# Tuning a minibinder against a bacterial transcriptional repressor

The target is a transcriptional repressor from Acidobacteriota.

Target sequence: MTSFRADILAAFREKGIRCTSQRYGVLEYVMKSRSHPTAEQIFQAVNRSDPRASLATIYKNLHVLERAGLIQEMVLESQAVRFEANTKRHHHFVCQRCGRVEDIEWFDVPHLSIRAALGPRTVRGYELVLRGLCNACR

Starting binder: SEASRNARRYVRRGLEIARKQPKPLSPRHRKDMRELLEEILRELEGVRDPEERREYRREILAYLEALR

Backbone model:
Amino acid sequence: MTSFRADILAAFREKGIRCTSQRYGVLEYVMKSRSHPTAEQIFQAVNRSDPRASLATIYKNLHVLERAGLIQEMVLESQAVRFEANTKRHHHFVCQRCGRVEDIEWFDVPHLSIRAALGPRTVRGYELVLRGLCNACR
Amino acid sequence: SEASRNARRYVRRGLEIARKQPKPLSPRHRKDMRELLEEILRELEGVRDPEERREYRREILAYLEALR
Repeated sequence: MTSFRADILAAFREKGIRCTSQRYGVLEYVMKSRSHPTAEQIFQAVNRSDPRASLATIYKNLHVLERAGLIQEMVLESQAVRFEANTKRHHHFVCQRCGRVEDIEWFDVPHLSIRAALGPRTVRGYELVLRGLCNACR
Repeated sequence: SEASRNARRYVRRGLEIARKQPKPLSPRHRKDMRELLEEILRELEGVRDPEERREYRREILAYLEALR
């Protein structure tokens, strides 16, 4: 089991965020999760040990963490908003059978230079969402 | 703008949470929900589009009234 305690406490001190048990539990769960949980999944995980948690307070804590840059929202087409602690540039893989979302280490796509299809736009970046079957579902 | 998009996102997500919250709410969960709704009402001022602000405000106030 990987412990994130020291990292979380240091991040809270650095960002000036008051460390509450709910806020700690939210960040810890998102950091441990490789499945990119929704607010509802985070709520269920945190509420398991302390049923006083509410979906409203979980979302408020997620907002605080996002504003501080410790997590970020990700929105995949027609899917619930998900959260991740990996804020470095990367791609995503989505399993079409089980819905798992996995991080893919960044790689450049050759010849993705600007094409006429983009016209006069200024392009500042891209990321891929790859869709298919994960190892468990193939 | 980035600030306007961030405000819109927070308001929209807060309203989704209000819609999804299981009922009936305990007194503690009712308080938490009221606080969230009041917070997104304040954040609404960052949403640039006046029609969008009007619609969100109406919905937020309806939820707050239902919690009285």

Every structure and binding outcome here comes from prediction rather than measurement.

## Trial 1

As a result of Y10Q/R13Y/L36I/E39N, predicted affinity decreases. In the starting binder, Y10, R13 and L36 all lie against target Y59, so replacing them together may disturb the fit around that ring. The variant cannot be placed reliably, leaving its contacts unknown.

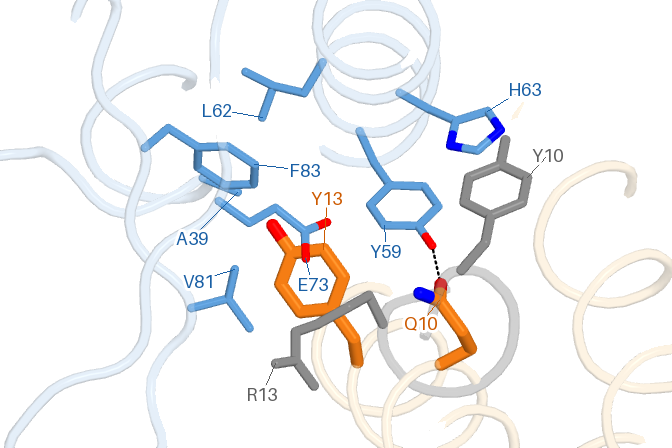
R13Y and Y10Q near target Y59 and H63, with old side chains gray, new ones orange and target residues blue. These views use one predicted model apiece and draw its polar contacts as dashes; the discussion ignores those that don't recur across predictions.

## Trial 2

The computed binding call for R13W/K20R is a loss. Binder R13 originally rests on target Y59 and V81, while binder K20 forms a salt bridge with target E40. With no dependable model of the new complex, neither mutation can be singled out.

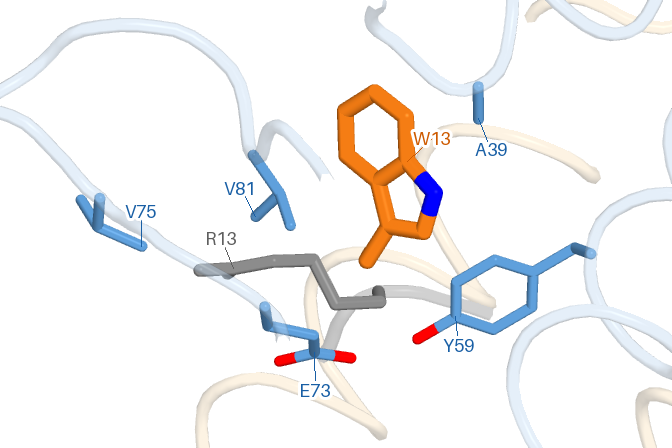
R13W near target Y59, E73 and V81.

## Trial 3

K20R/R28Q, compared with the running best, produces equivalent predicted binding. Binder R20 keeps the salt bridge to target E40. R28Q removes a positive charge beside target R52 but also gives up packing there, and these effects may cancel. The starting design stays.

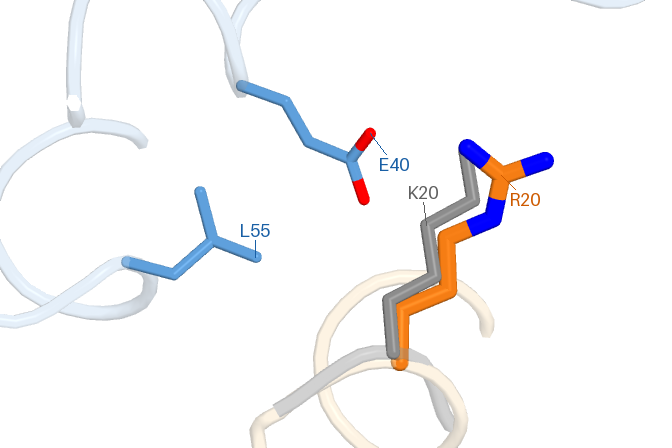
K20R beside target E40 and L55.

## Trial 4

In the I17A/H29E variant, predicted recognition of the target is greatly improved. The smaller A17 keeps contact with target Y59 but leaves target L55, and H29E gives up a hydrogen bond to the backbone of target A53.

The binder shifts: its R13 gains a salt bridge to target E66, and its E16 settles against target Y59. Trimming position 17 may allow better seating, although H29E could also contribute. Both mutations are carried forward.

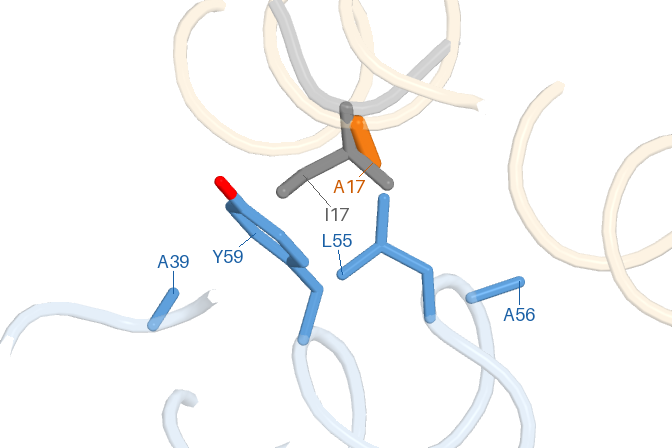
I17A near target L55, A56 and Y59.

## Trial 5

For R13Y/A17V, modelled binding deteriorates sharply. Tyrosine loses arginine's salt bridges to target E66 and E73 and its hydrogen bond to target H63. Valine adds contact with target L55 and A56, but the binder shifts again. The extra packing apparently cannot make up for what is lost.

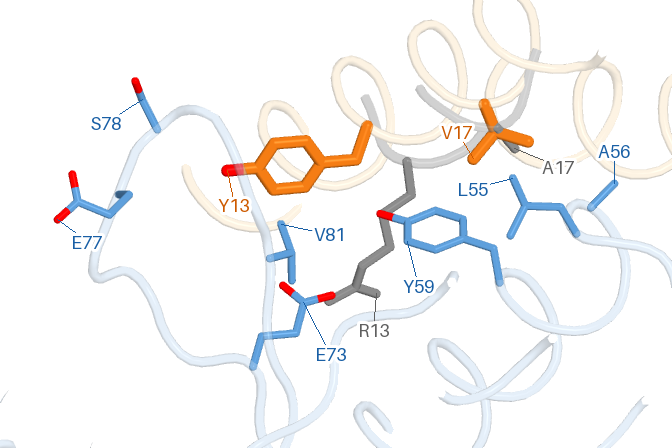
R13Y and A17V near target L55, Y59 and V81.

## Trial 6

With R13W/K20N, predicted affinity holds. The broad tryptophan ring lies against target Y59, L62, H63, E66, E73 and F83, and hydrogen-bonds to that same E73. Meanwhile, K20N removes the salt bridge to target E40. A gain may be masking a loss, and the running best is unchanged.

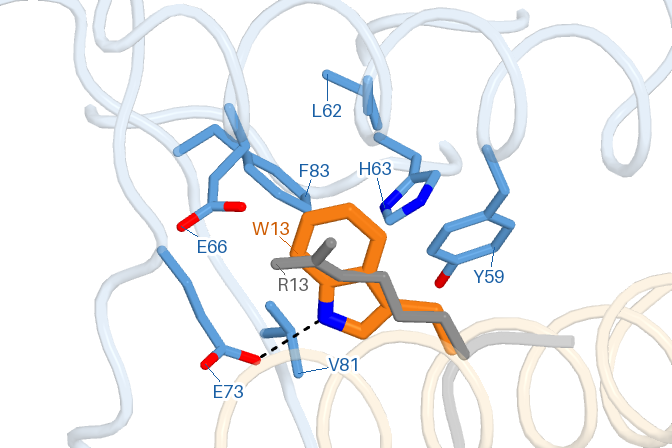
R13W among target Y59, L62, E73 and F83.

## Trial 7

The predicted binding call for N6T/V11A/R13W/M33L is a gain. Binder W13 makes the same contacts as in trial 6, this time with K20 retained. Binder T6 meets target R67, binder L33 takes over methionine's contact with target A56, and binder A11 makes no lasting contact.

Tryptophan plus an intact lysine salt bridge is a plausible explanation, though neither is isolated. Its failure in trial 2 might reflect the different surroundings, including binder I17. All four mutations enter the running best.

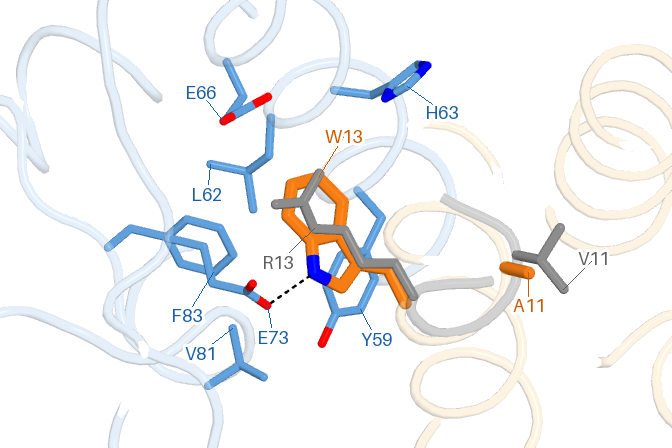
R13W and V11A, shown with target Y59, H63, E73 and F83.

## Trial 8

D32E/L36Y/I40V/E55R produces looser predicted binding than the running best. Binder E32 preserves the hydrogen bond to target S54, and binder Y36 adds one to target H63. However, binder E43 loses its own bond to that histidine, and binder A17 leaves target L55. The larger ring may displace useful interactions.

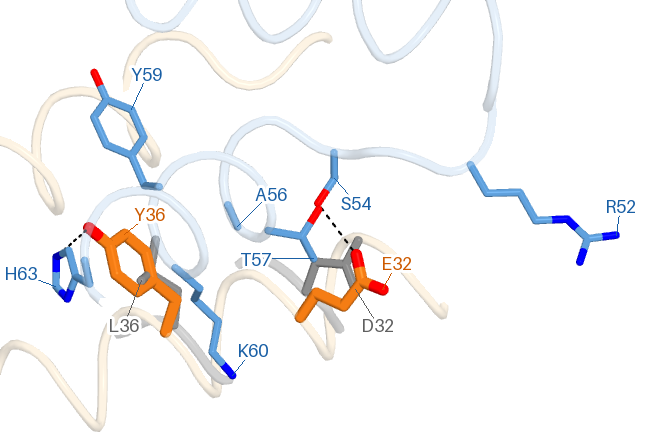
L36Y and D32E near target S54, K60 and H63.

## Trial 9

In the W13M/A17T/K20V/R28E variant, computed recognition is far poorer, and no reliable bound arrangement emerges. Methionine cannot reproduce tryptophan's flat surface or donate its hydrogen bond, and valine has no charge to pair with target E40. Either could contribute.

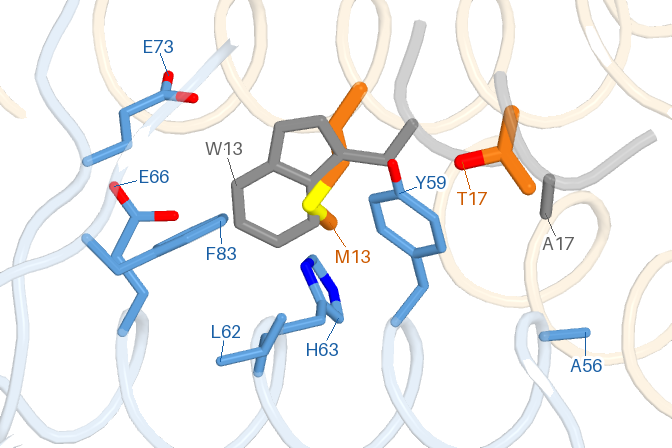
W13M and A17T near target A56, Y59 and F83.

## Trial 10

For A17H/K20L/E29D/D32Y, binding is expected to deteriorate greatly. The new contacts are uncertain. Histidine may crowd the space that alanine occupies against target L55 and Y59, while the binder also replaces its polar partners for target E40 and S54.

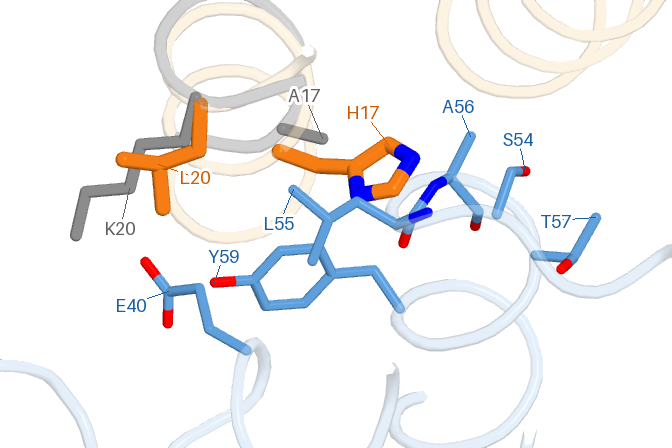
A17H and K20L laid onto the earlier design's pose, near target E40, L55 and Y59.

## Trial 11

As a result of T6E/W13R, predicted affinity decreases. Both new residues form salt bridges: binder E6 with target R67, and binder R13 with target E66 and E73. Yet packing against target L62 and H63 is lost at position 13, and binder A17 and Q21 release target L55. This suggests that tryptophan's fit is worth more here than added charge pairs.

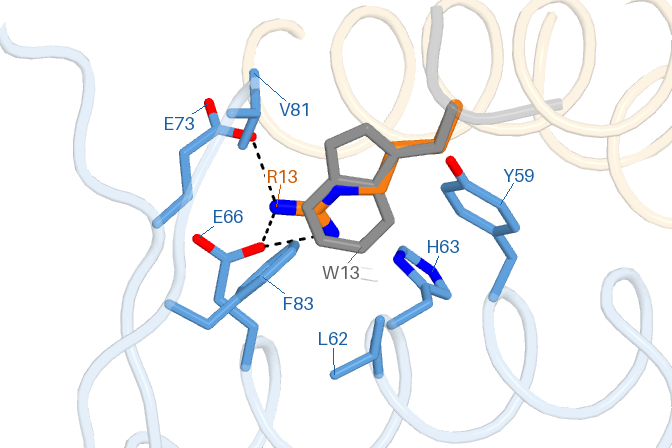
W13R among target Y59, E66, E73 and F83.

## Trial 12

The computed call for R9H/W13Y/K20N/D32Q is a large loss. The replaced residues supply salt bridges to target E66 and E40 and hydrogen bonds to target E73 and S54. Disturbing these together may be too much, but the modelled complex is too uncertain to tell.

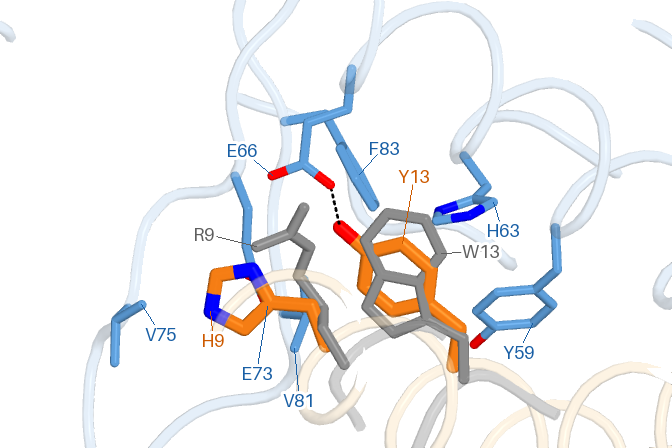
W13Y and R9H near target Y59, E66 and E73.

## Trial 13

Compared with the running best, Y10L/L36Y gives looser modelled binding. Binder L10 still touches target H63, and binder Y36 adds contact with target Y59. As in trial 8, binder E43 loses its hydrogen bond to target H63, hinting at a recurring cost of tyrosine at position 36.

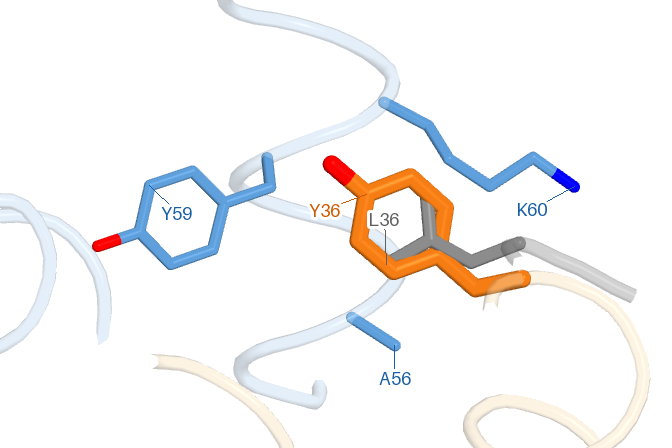
L36Y beside target A56, Y59 and K60.

## Trial 14

In the A17V/K20H/D32L/E43H variant, predicted recognition is much poorer, with no trustworthy placement. Leucine cannot supply aspartate's hydrogen bond to target S54, and E43H removes the negative charge paired with target R67. Enlarging binder position 17 may add to the damage.

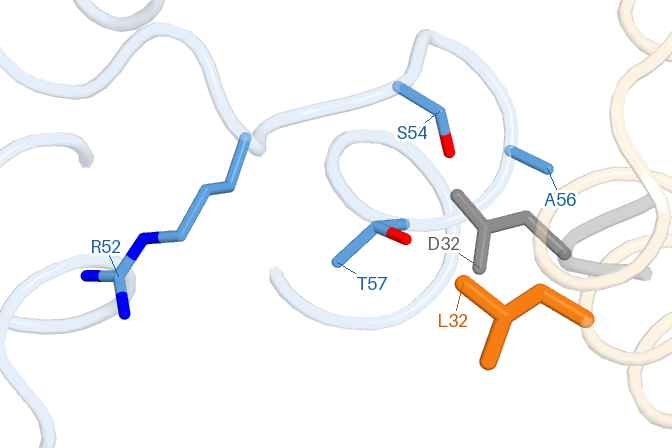
D32L near target S54, A56 and T57.

## Trial 15

For R9K/K20P/L33N/E35S, binding is predicted to weaken. Binder K9 pairs with target E66 and E73, and binder S35 hydrogen-bonds to target K60. Against that, proline loses the bridge to target E40 and may distort the binder's first helix, while the polar N33 only grazes target A56.

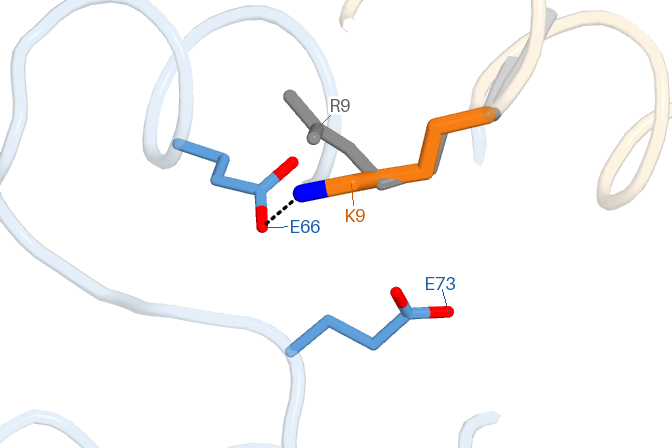
R9K beside target E66 and E73.

## Trial 16

As a result of R9Y/Y10L/W13Y/E39Y, computed affinity drops steeply. The new geometry is unresolved. R9Y removes the charge facing target E66, and tyrosine at binder position 13 may fill the patch around target L62 and F83 less well than tryptophan.

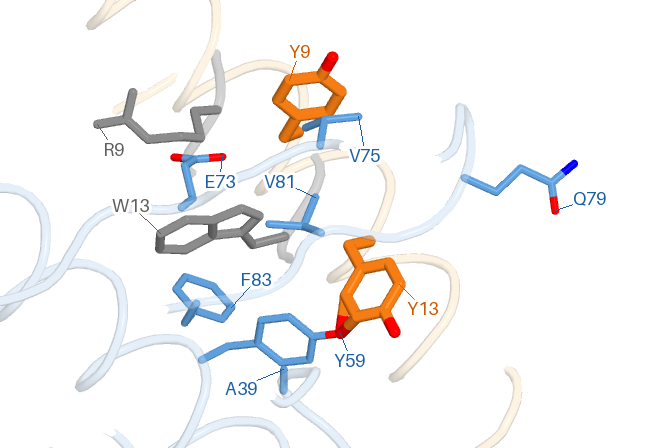
W13Y and R9Y near target Y59, E73 and F83.

## Trial 17

The predicted call for R9K/E16L/Q21I/L36W is a heavy loss. Binder K9 keeps the bridge to target E66, but E16L gives up packing on target Y59. Q21I trades a hydrogen bond to the backbone of target L55 for nonpolar contact, and L36W exchanges target A56 for Y59. Extra hydrophobic surface seems a poor substitute for the existing fit.

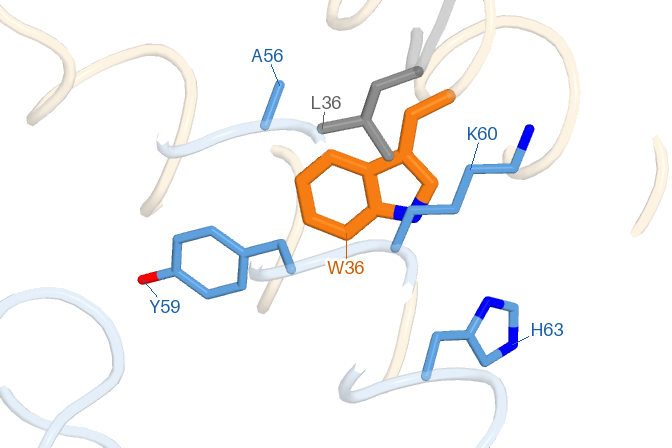
L36W near target A56, Y59 and K60.

## Trial 18

Y10K/L25S produces much looser predicted binding than the running best, and its contacts cannot be assigned. Lysine replaces a ring that rests on target H63. Binder L25 has no consistent target contact, so any effect there may act through the shape of its loop.

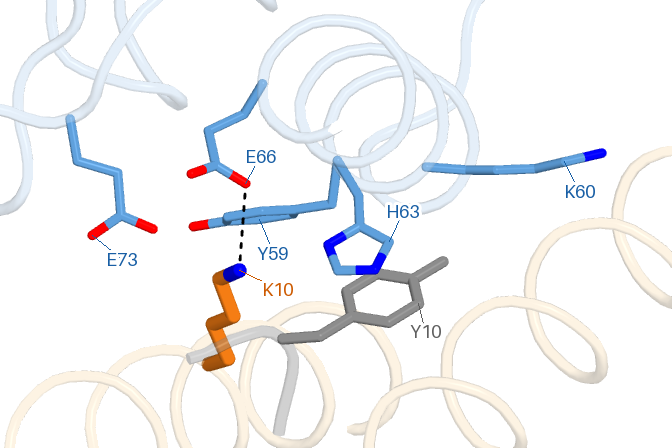
Y10K near target Y59, K60 and H63.

## Trial 19

For Q21K/E29D/D32A/E35N, modelled binding deteriorates markedly. Q21K loses the hydrogen bond to the backbone of target L55, and D32A loses the one to target S54. New salt bridges elsewhere, to target E73 and K60, apparently fail to compensate.

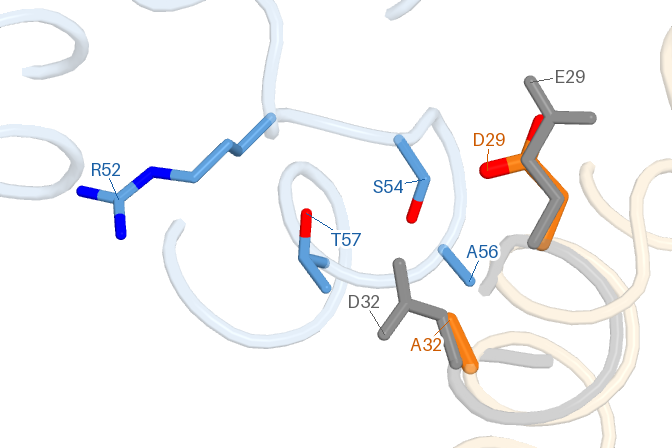
D32A and E29D near target R52, S54 and T57.

## The final design

The best design comes from trial 7 and carries N6T/V11A/R13W/I17A/H29E/M33L. It is predicted to bind far better than the start, with a confidently modelled interface.

Final sequence: SEASRTARRYARWGLEAARKQPKPLSPRERKDLRELLEEILRELEGVRDPEERREYRREILAYLEALR

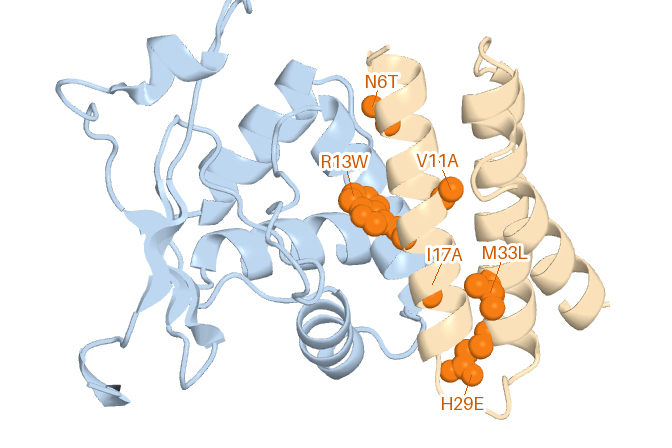
The final complex, with the target pale blue, the binder pale orange and side chains that differ from the start as orange spheres.

## What this target wants

Because mutations come in groups, preferences at single positions are inferences. On the binder's first helix, the predictions favor tryptophan at 13, reaching target Y59, L62, H63 and F83 and bonding to target E73, together with a small alanine at 17. Around them, they favor keeping tyrosine at 10 against target H63, and positive side chains at 9, 12 and 20 facing target E66, E73 and E40, respectively.

In the binder's loop and second helix, they favor hydrogen bonds from Q21 and D32 to target L55 and S54, leucines at 33 and 36 over target A56, and glutamate at 43 engaging target H63 and R67.

The predictions disfavor variants that enlarge binder position 17, put an aromatic ring at 36, replace Y10 or W13, or strip away several polar partners, even when new contacts appear elsewhere.